Substitutions in a nanobody designed against a LexA repressor DNA-binding domain-containing protein

The target was a LexA repressor DNA-binding domain-containing protein, of which the sequence used may represent a single domain. Its binding site was a helical surface that mixed charged and polar side chains with exposed hydrophobic ones.

Target sequence: MTIREIKSRKHMEYKQNRKDIYYFIVKYEKRKGKMPQIKTIAEELDLSPSAVQRHLRQFADDGLIEFSGSNSHRKYRLIRKNER

Starting nanobody (VHH) sequence: EVQLLESGGGEVQPGGSLRLSCAASGFIFSRSLLSWYRQAPGKQREWVSTISSSGSTSYAESVKGRFTISRDNAKNTLYLQMSSLRAEDTAVYYCAKAPYSFVDDPSDPSMYEYWGQGTLVTVKP

Here is the predicted structure of the unmutated complex.
Amino acid sequence: MTIREIKSRKHMEYKQNRKDIYYFIVKYEKRKGKMPQIKTIAEELDLSPSAVQRHLRQFADDGLIEFSGSNSHRKYRLIRKNER
Amino acid sequence: EVQLLESGGGEVQPGGSLRLSCAASGFIFSRSLLSWYRQAPGKQREWVSTISSSGSTSYAESVKGRFTISRDNAKNTLYLQMSSLRAEDTAVYYCAKAPYSFVDDPSDPSMYEYWGQGTLVTVKP
Repeated sequence: MTIREIKSRKHMEYKQNRKDIYYFIVKYEKRKGKMPQIKTIAEELDLSPSAVQRHLRQFADDGLIEFSGSNSHRKYRLIRKNER
Repeated sequence: EVQLLESGGGEVQPGGSLRLSCAASGFIFSRSLLSWYRQAPGKQREWVSTISSSGSTSYAESVKGRFTISRDNAKNTLYLQMSSLRAEDTAVYYCAKAPYSFVDDPSDPSMYEYWGQGTLVTVKP
């Protein structure tokens, strides 16, 4: 594989992981009434916890979720369509 | 840029066998959830079988024990091995790709974002 092909595959993986994580969070919250832990997302989607955490930070930057609480009790919630 | 191309359809006698293939490109095949659907003339598209990214399979009741879905991630190819074919299996068979690695209801066609053009299977009377 060339360097260009490796970068293209990593970009496709990033896009797929982003879709999967967001969809999982929305479905999990609808079914369970609470947000999934990073550990739960990582295990169910076969991703590293650090990859999941990076996507959550990106979702917060994009206004799709909101973090709250202290470092030891950090929580997050979905930002609903009508709040945007 | 996503492409799905079915092949392997044809005419077969009752009780016969066929193997359908779906060649895929433009996405991470190993991370995809894929399904076979079929559509007989004058009928709605009918779910046949699903394989998840982890390899878990499910089947419509009408094909259980006769059809086997499989995937070859090295060849980016989805398969449907059909055996004990009946006249009611006559249809155009489509492969379909979900946008996510998992779905709530794989038998709901609205869960799929890309569809192949189909391959015709005819089981002679």

Residues were numbered sequentially along each chain, not by an antibody scheme. All structures and outcomes were computed, not measured, with each effect judged at the predicted interface.

In the starting model, Ile28 of the binder's CDR1 loop rested against target Arg9, Met12 and Glu13, while binder Arg31 bonded to target Asn17 and Asp20. The CDR3 loop covered target Gln16, Lys19, Asp20, Tyr23, Phe24, Lys27 and Leu45. Each trial made one substitution in the template, meaning the best binder design so far.

1. F27R, in CDR1, was predicted to diminish binding. Binder Phe27 had only grazed target Met12, and the arginine variant could not be placed reliably. With so little direct contact at stake, the hydrophobic ring may have been supporting the loop itself, a role ill suited to a charged side chain.

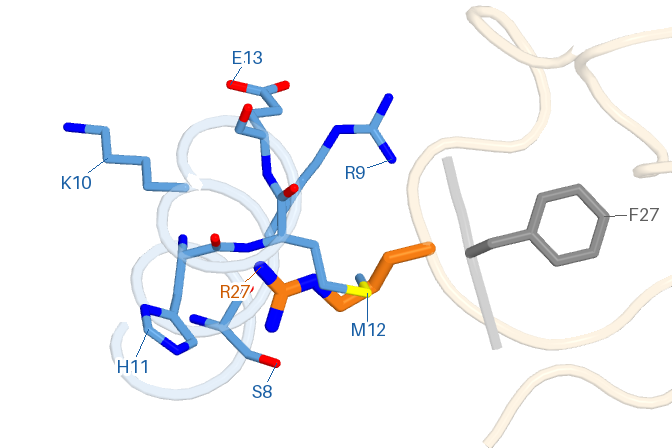
F27R laid onto the template's pose beside target Ser8 to Glu13, with the old side chain gray, the new one orange and target residues blue. Each close-up shows one of several predicted models, with close polar atoms joined by dashes; the description keeps to bonds found in a majority of the models.

2. The CDR3 substitution D104P also diminished predicted binding. Binder Asp104 had lain against target Lys27 and formed a salt bridge with it, whereas the proline variant gave no dependable pose. Proline carries no charge and restricts the backbone, and either property could have been responsible.

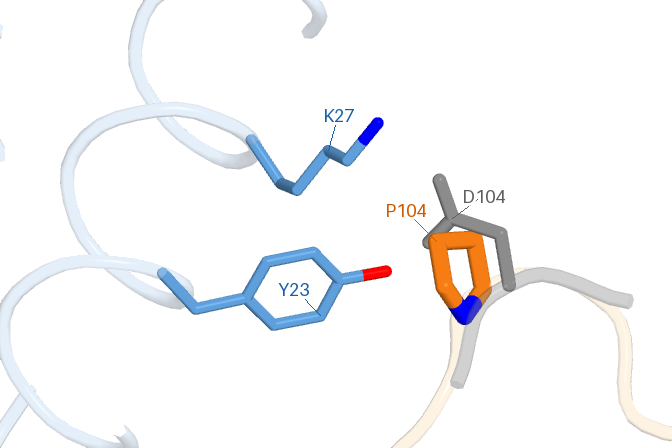
D104P with target Tyr23 and Lys27.

3. With S101T, in CDR3, predicted binding was essentially unchanged, and serine stayed in the template. Binder Ser101 hydrogen-bonded to target Asp20 through both backbone and side chain. Threonine, which also bears a hydroxyl, preserved both bonds and added packing against target Gln16 and Asp20, to no evident benefit.

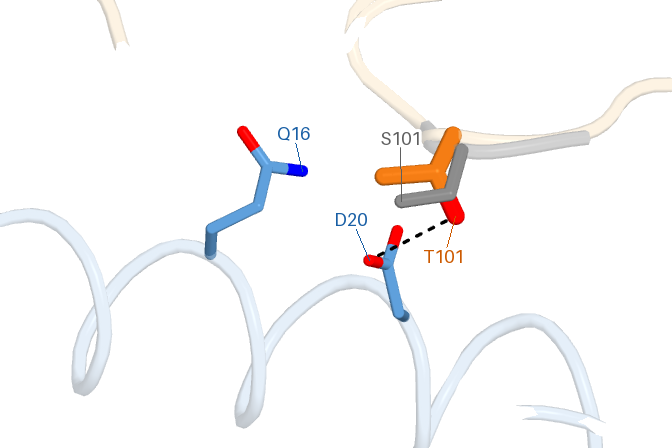
S101T with target Gln16 and Asp20.

4. R31K, in CDR1, was predicted to boost binding and entered the template. Lysine kept the arginine's hydrogen bond to target Asn17 but gave up its salt bridge with target Asp20, while binder Pro99 gained a backbone hydrogen bond to target Lys19. The slimmer side chain may have let CDR3 settle more favorably, outweighing the lost ion pair.

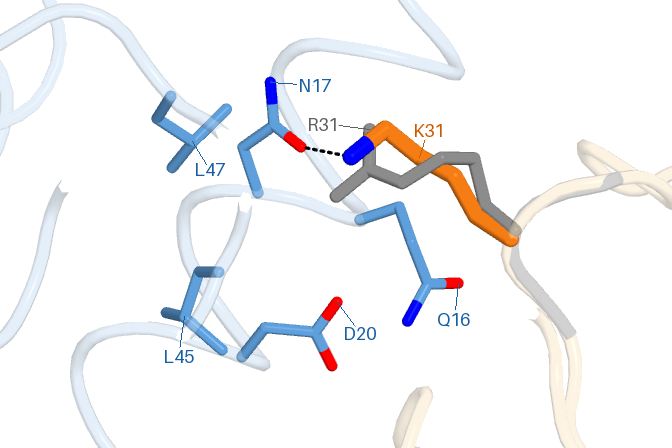
R31K among target Gln16, Asn17, Asp20, Leu45 and Leu47.

5. Predicted binding diminished sharply with I28N, in CDR1. In the template, binder Ile28 sat against target Met12 and Glu13; no trustworthy placement emerged for the variant. Asparagine is similar in size but polar, which suggested that this spot needed a hydrophobic partner for the methionine and the carbon stem of the glutamate.

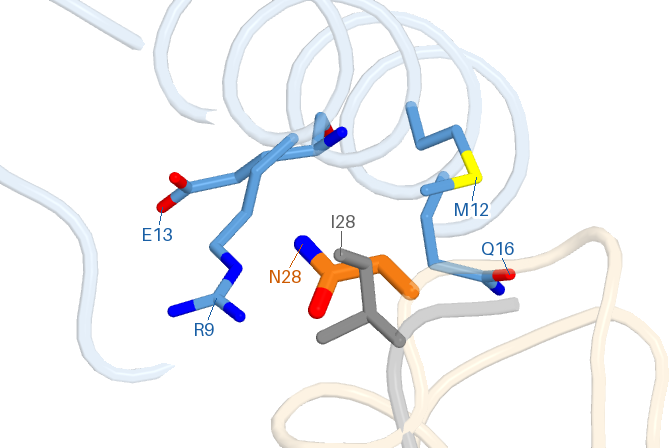
I28N with target Arg9, Met12, Glu13 and Gln16.

6. Adding a hydroxyl to a CDR3 ring, through F102Y, was predicted to diminish binding. Both rings contacted target Tyr23, Phe24 and Leu45, so the contacts did not explain the difference. One possibility was the cost of bringing a polar group into a largely hydrophobic patch.

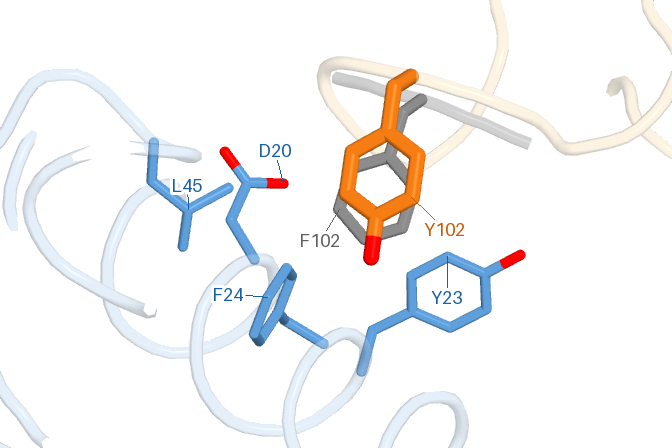
F102Y with target Asp20, Tyr23, Phe24 and Leu45.

7. S101P greatly diminished modelled binding. Binder Ser101 had held target Asp20 with backbone and side-chain hydrogen bonds, and the pose of the proline variant was uncertain. Proline has neither an amide hydrogen nor a hydroxyl, so it probably could not donate the bonds that serine and threonine both supplied.

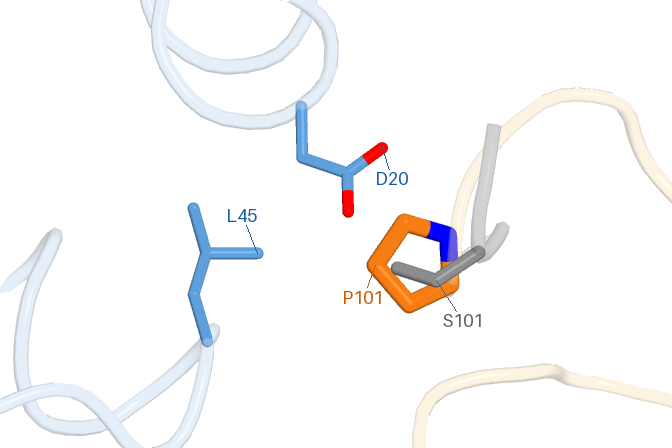
S101P near target Asp20 and Leu45.

8. A boost in binding was predicted for V103I, in CDR3, and the substitution was carried forward. Valine and isoleucine alike only brushed target Tyr23, leaving the gain unexplained by contacts. The extra carbon might have improved packing within the loop while preserving its β-branched character.

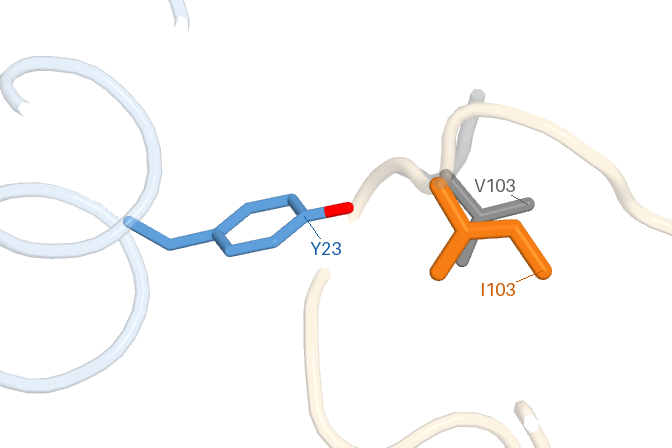
V103I beside target Tyr23.

9. F27M made no appreciable difference to predicted binding and was not retained. Methionine, like phenylalanine, made only glancing contact with target Met12. Taken with the arginine result, this suggested that binder position 27 benefited from hydrophobicity but did not require an aromatic ring.

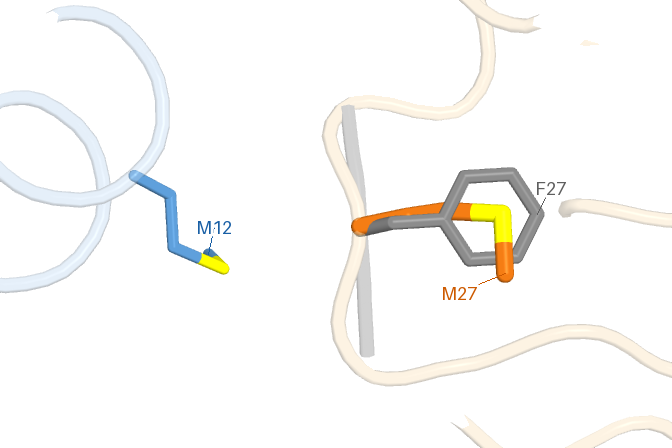
F27M beside target Met12.

10. S101K was predicted to diminish binding severely. Lysine kept the backbone hydrogen bond to target Asp20 but lost the side-chain one, reaching instead to target Leu45, where it packed and bonded to the backbone. Binder Lys31 also lost its packing against target Gln16. The new contacts apparently could not replace a short hydroxyl beside the aspartate, even though lysine offered the opposite charge.

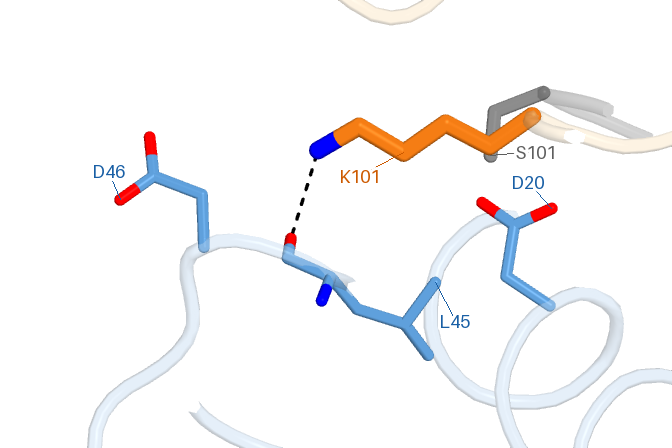
S101K with target Asp20, Leu45 and Asp46.

11. For G26P, in CDR1, the prediction was greatly diminished binding. Both residues had only marginal contact with target Met12, so the interface offered no explanation. Glycine can adopt backbone angles forbidden to proline, and the substitution may have strained the loop that presented binder Ile28.

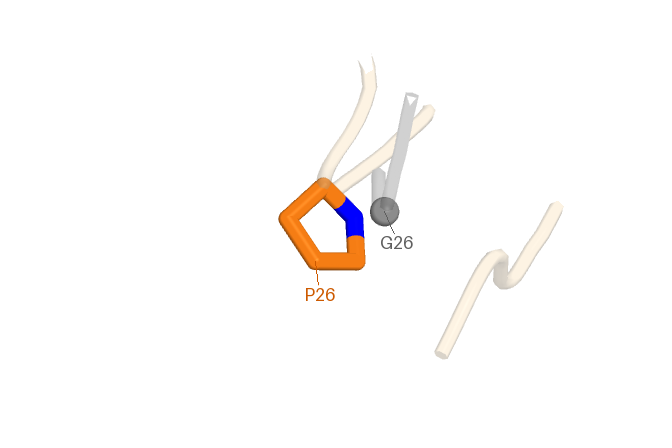
G26P, with no target residue close enough to be drawn.

12. Y100V, in CDR3, strongly diminished predicted binding. Valine still touched target Lys19 and Tyr23, as tyrosine had, and binder Glu113 gained a salt bridge with that lysine. However, binder Pro99 lost its backbone bond to target Lys19, and binder Lys31 its packing against target Gln16. A broad ring probably covered this surface, and braced the neighboring residues, better than a short branched chain.

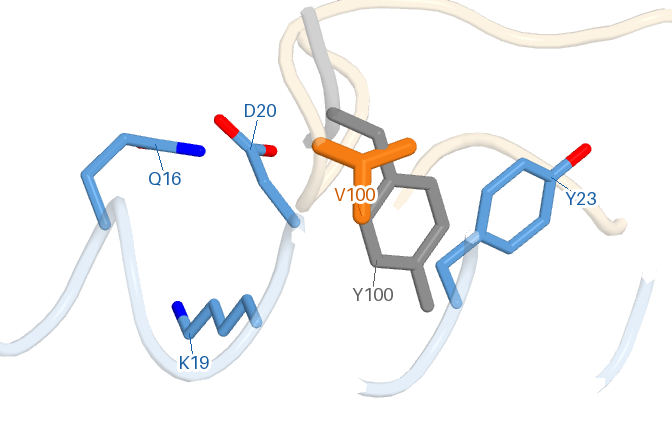
Y100V with target Gln16, Lys19, Asp20 and Tyr23.

13. The adjacent substitution P99K was predicted to boost binding, and this variant became the template. Lysine retained the proline's backbone hydrogen bonds to target Gln16 and Lys19. Elsewhere, binder Lys97 gained a hydrogen bond to target Gln16, which binder Lys31 ceased to pack against, and binder Phe102 and Met111 gained packing against target Asp20 and Tyr23, respectively. The benefit therefore seemed to come from a loop freed to fit more closely, since the new charge found no target partner.

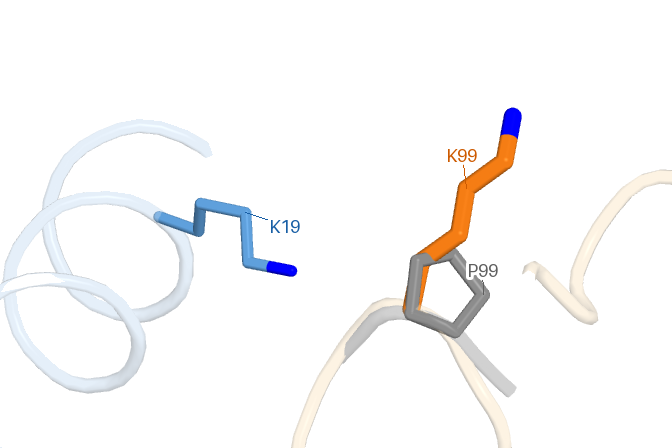
P99K beside target Lys19.

14. Predicted binding stayed level with S56K, in CDR2, and the template was kept. Neither serine nor lysine made persistent contact with the target, consistent with a position outside the interface that could tolerate added length and charge.

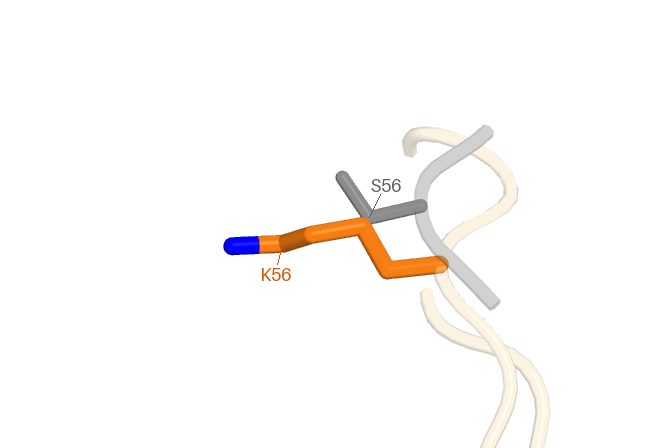
S56K, with no target residue near enough to appear.

15. E113T, in CDR3, was predicted to diminish binding substantially. In this template, binder Glu113 formed a salt bridge with target Lys19, whereas threonine made no lasting target contact. Binder Lys99 also lost its backbone bond to that lysine. A close like-charge approach between binder Lys97 and target Lys19 disappeared too, but evidently did not compensate. The glutamate may have positioned the target lysine while offsetting nearby positive charge.

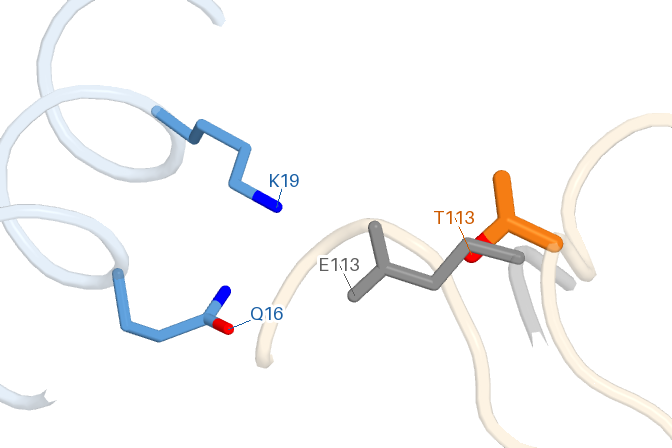
E113T with target Gln16 and Lys19.

16. Y100F left modelled binding about the same and was not adopted. Phenylalanine lay against target Lys19 and Tyr23 just as tyrosine did. Set beside the valine result, this implied that the ring mattered and its hydroxyl was dispensable.

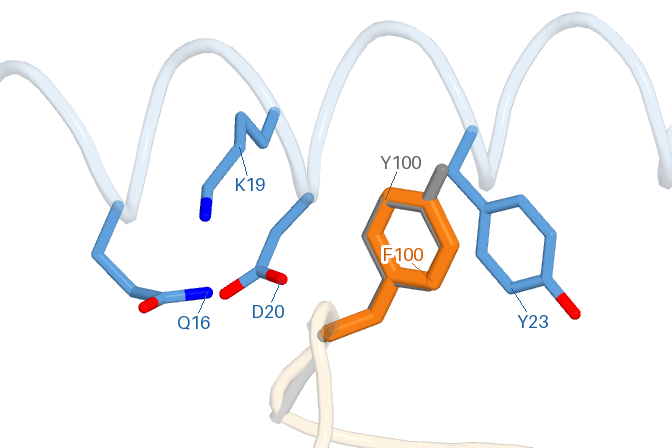
Y100F with target Gln16, Lys19, Asp20 and Tyr23.

17. I28L was predicted neither to boost nor to diminish binding appreciably, so isoleucine remained. Leucine maintained the packing against target Met12 and Glu13, though not that against target Arg9. Given the asparagine result, hydrophobic character appeared more important here than exact branching.

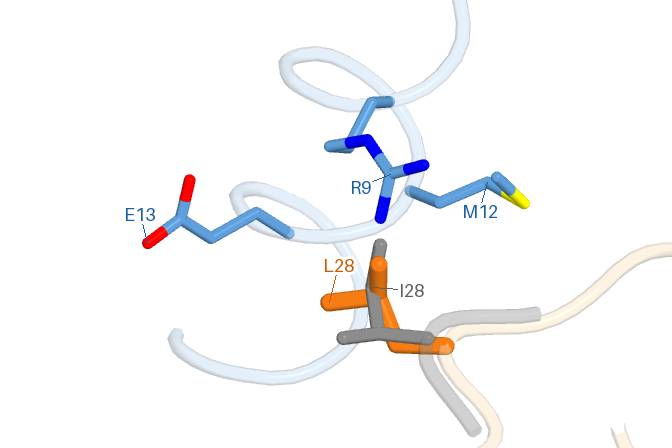
I28L with target Arg9, Met12 and Glu13.

The best design was the template from trial 13, which combined R31K, V103I and P99K. It was predicted to bind far better than the starting nanobody, although its interface was modelled with only moderate confidence.

Final sequence: EVQLLESGGGEVQPGGSLRLSCAASGFIFSKSLLSWYRQAPGKQREWVSTISSSGSTSYAESVKGRFTISRDNAKNTLYLQMSSLRAEDTAVYYCAKAKYSFIDDPSDPSMYEYWGQGTLVTVKP

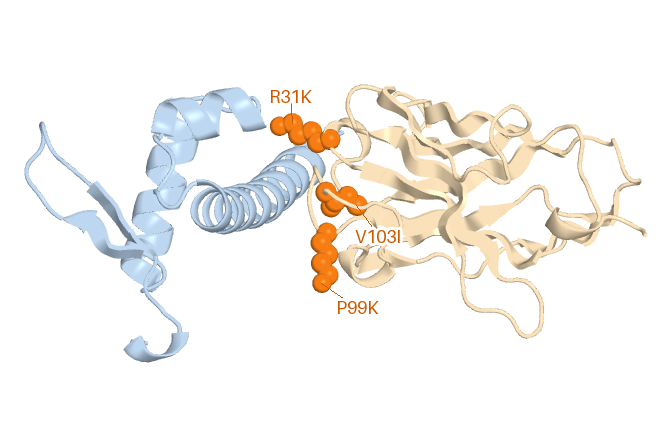
The final complex, with the target pale blue, the binder pale orange and the substituted binder side chains Lys31, Lys99 and Ile103 as orange spheres.

Overall, the predictions favored an interface carried mainly by CDR3, supported in CDR1 by isoleucine or leucine at position 28 against target Met12 and Glu13. At its center, the binder did best with an aromatic ring at 100 over target Lys19 and Tyr23, serine or threonine at 101 bonded to target Asp20, and phenylalanine at 102 against target Tyr23, Phe24 and Leu45. Acidic binder residues at 104 and 113 paired with target Lys27 and Lys19, while binder Lys97, Met111 and the backbone of Lys99 supplied further contacts. Lysine at binder positions 31 and 99 and isoleucine at 103 were also preferred, probably for indirect effects on loop fit. The predictions disfavored proline at binder positions 26, 99, 101 and 104, arginine at 27, asparagine at 28, valine at 100, lysine at 101, an added hydroxyl at 102, and removal of the acid at either 104 or 113.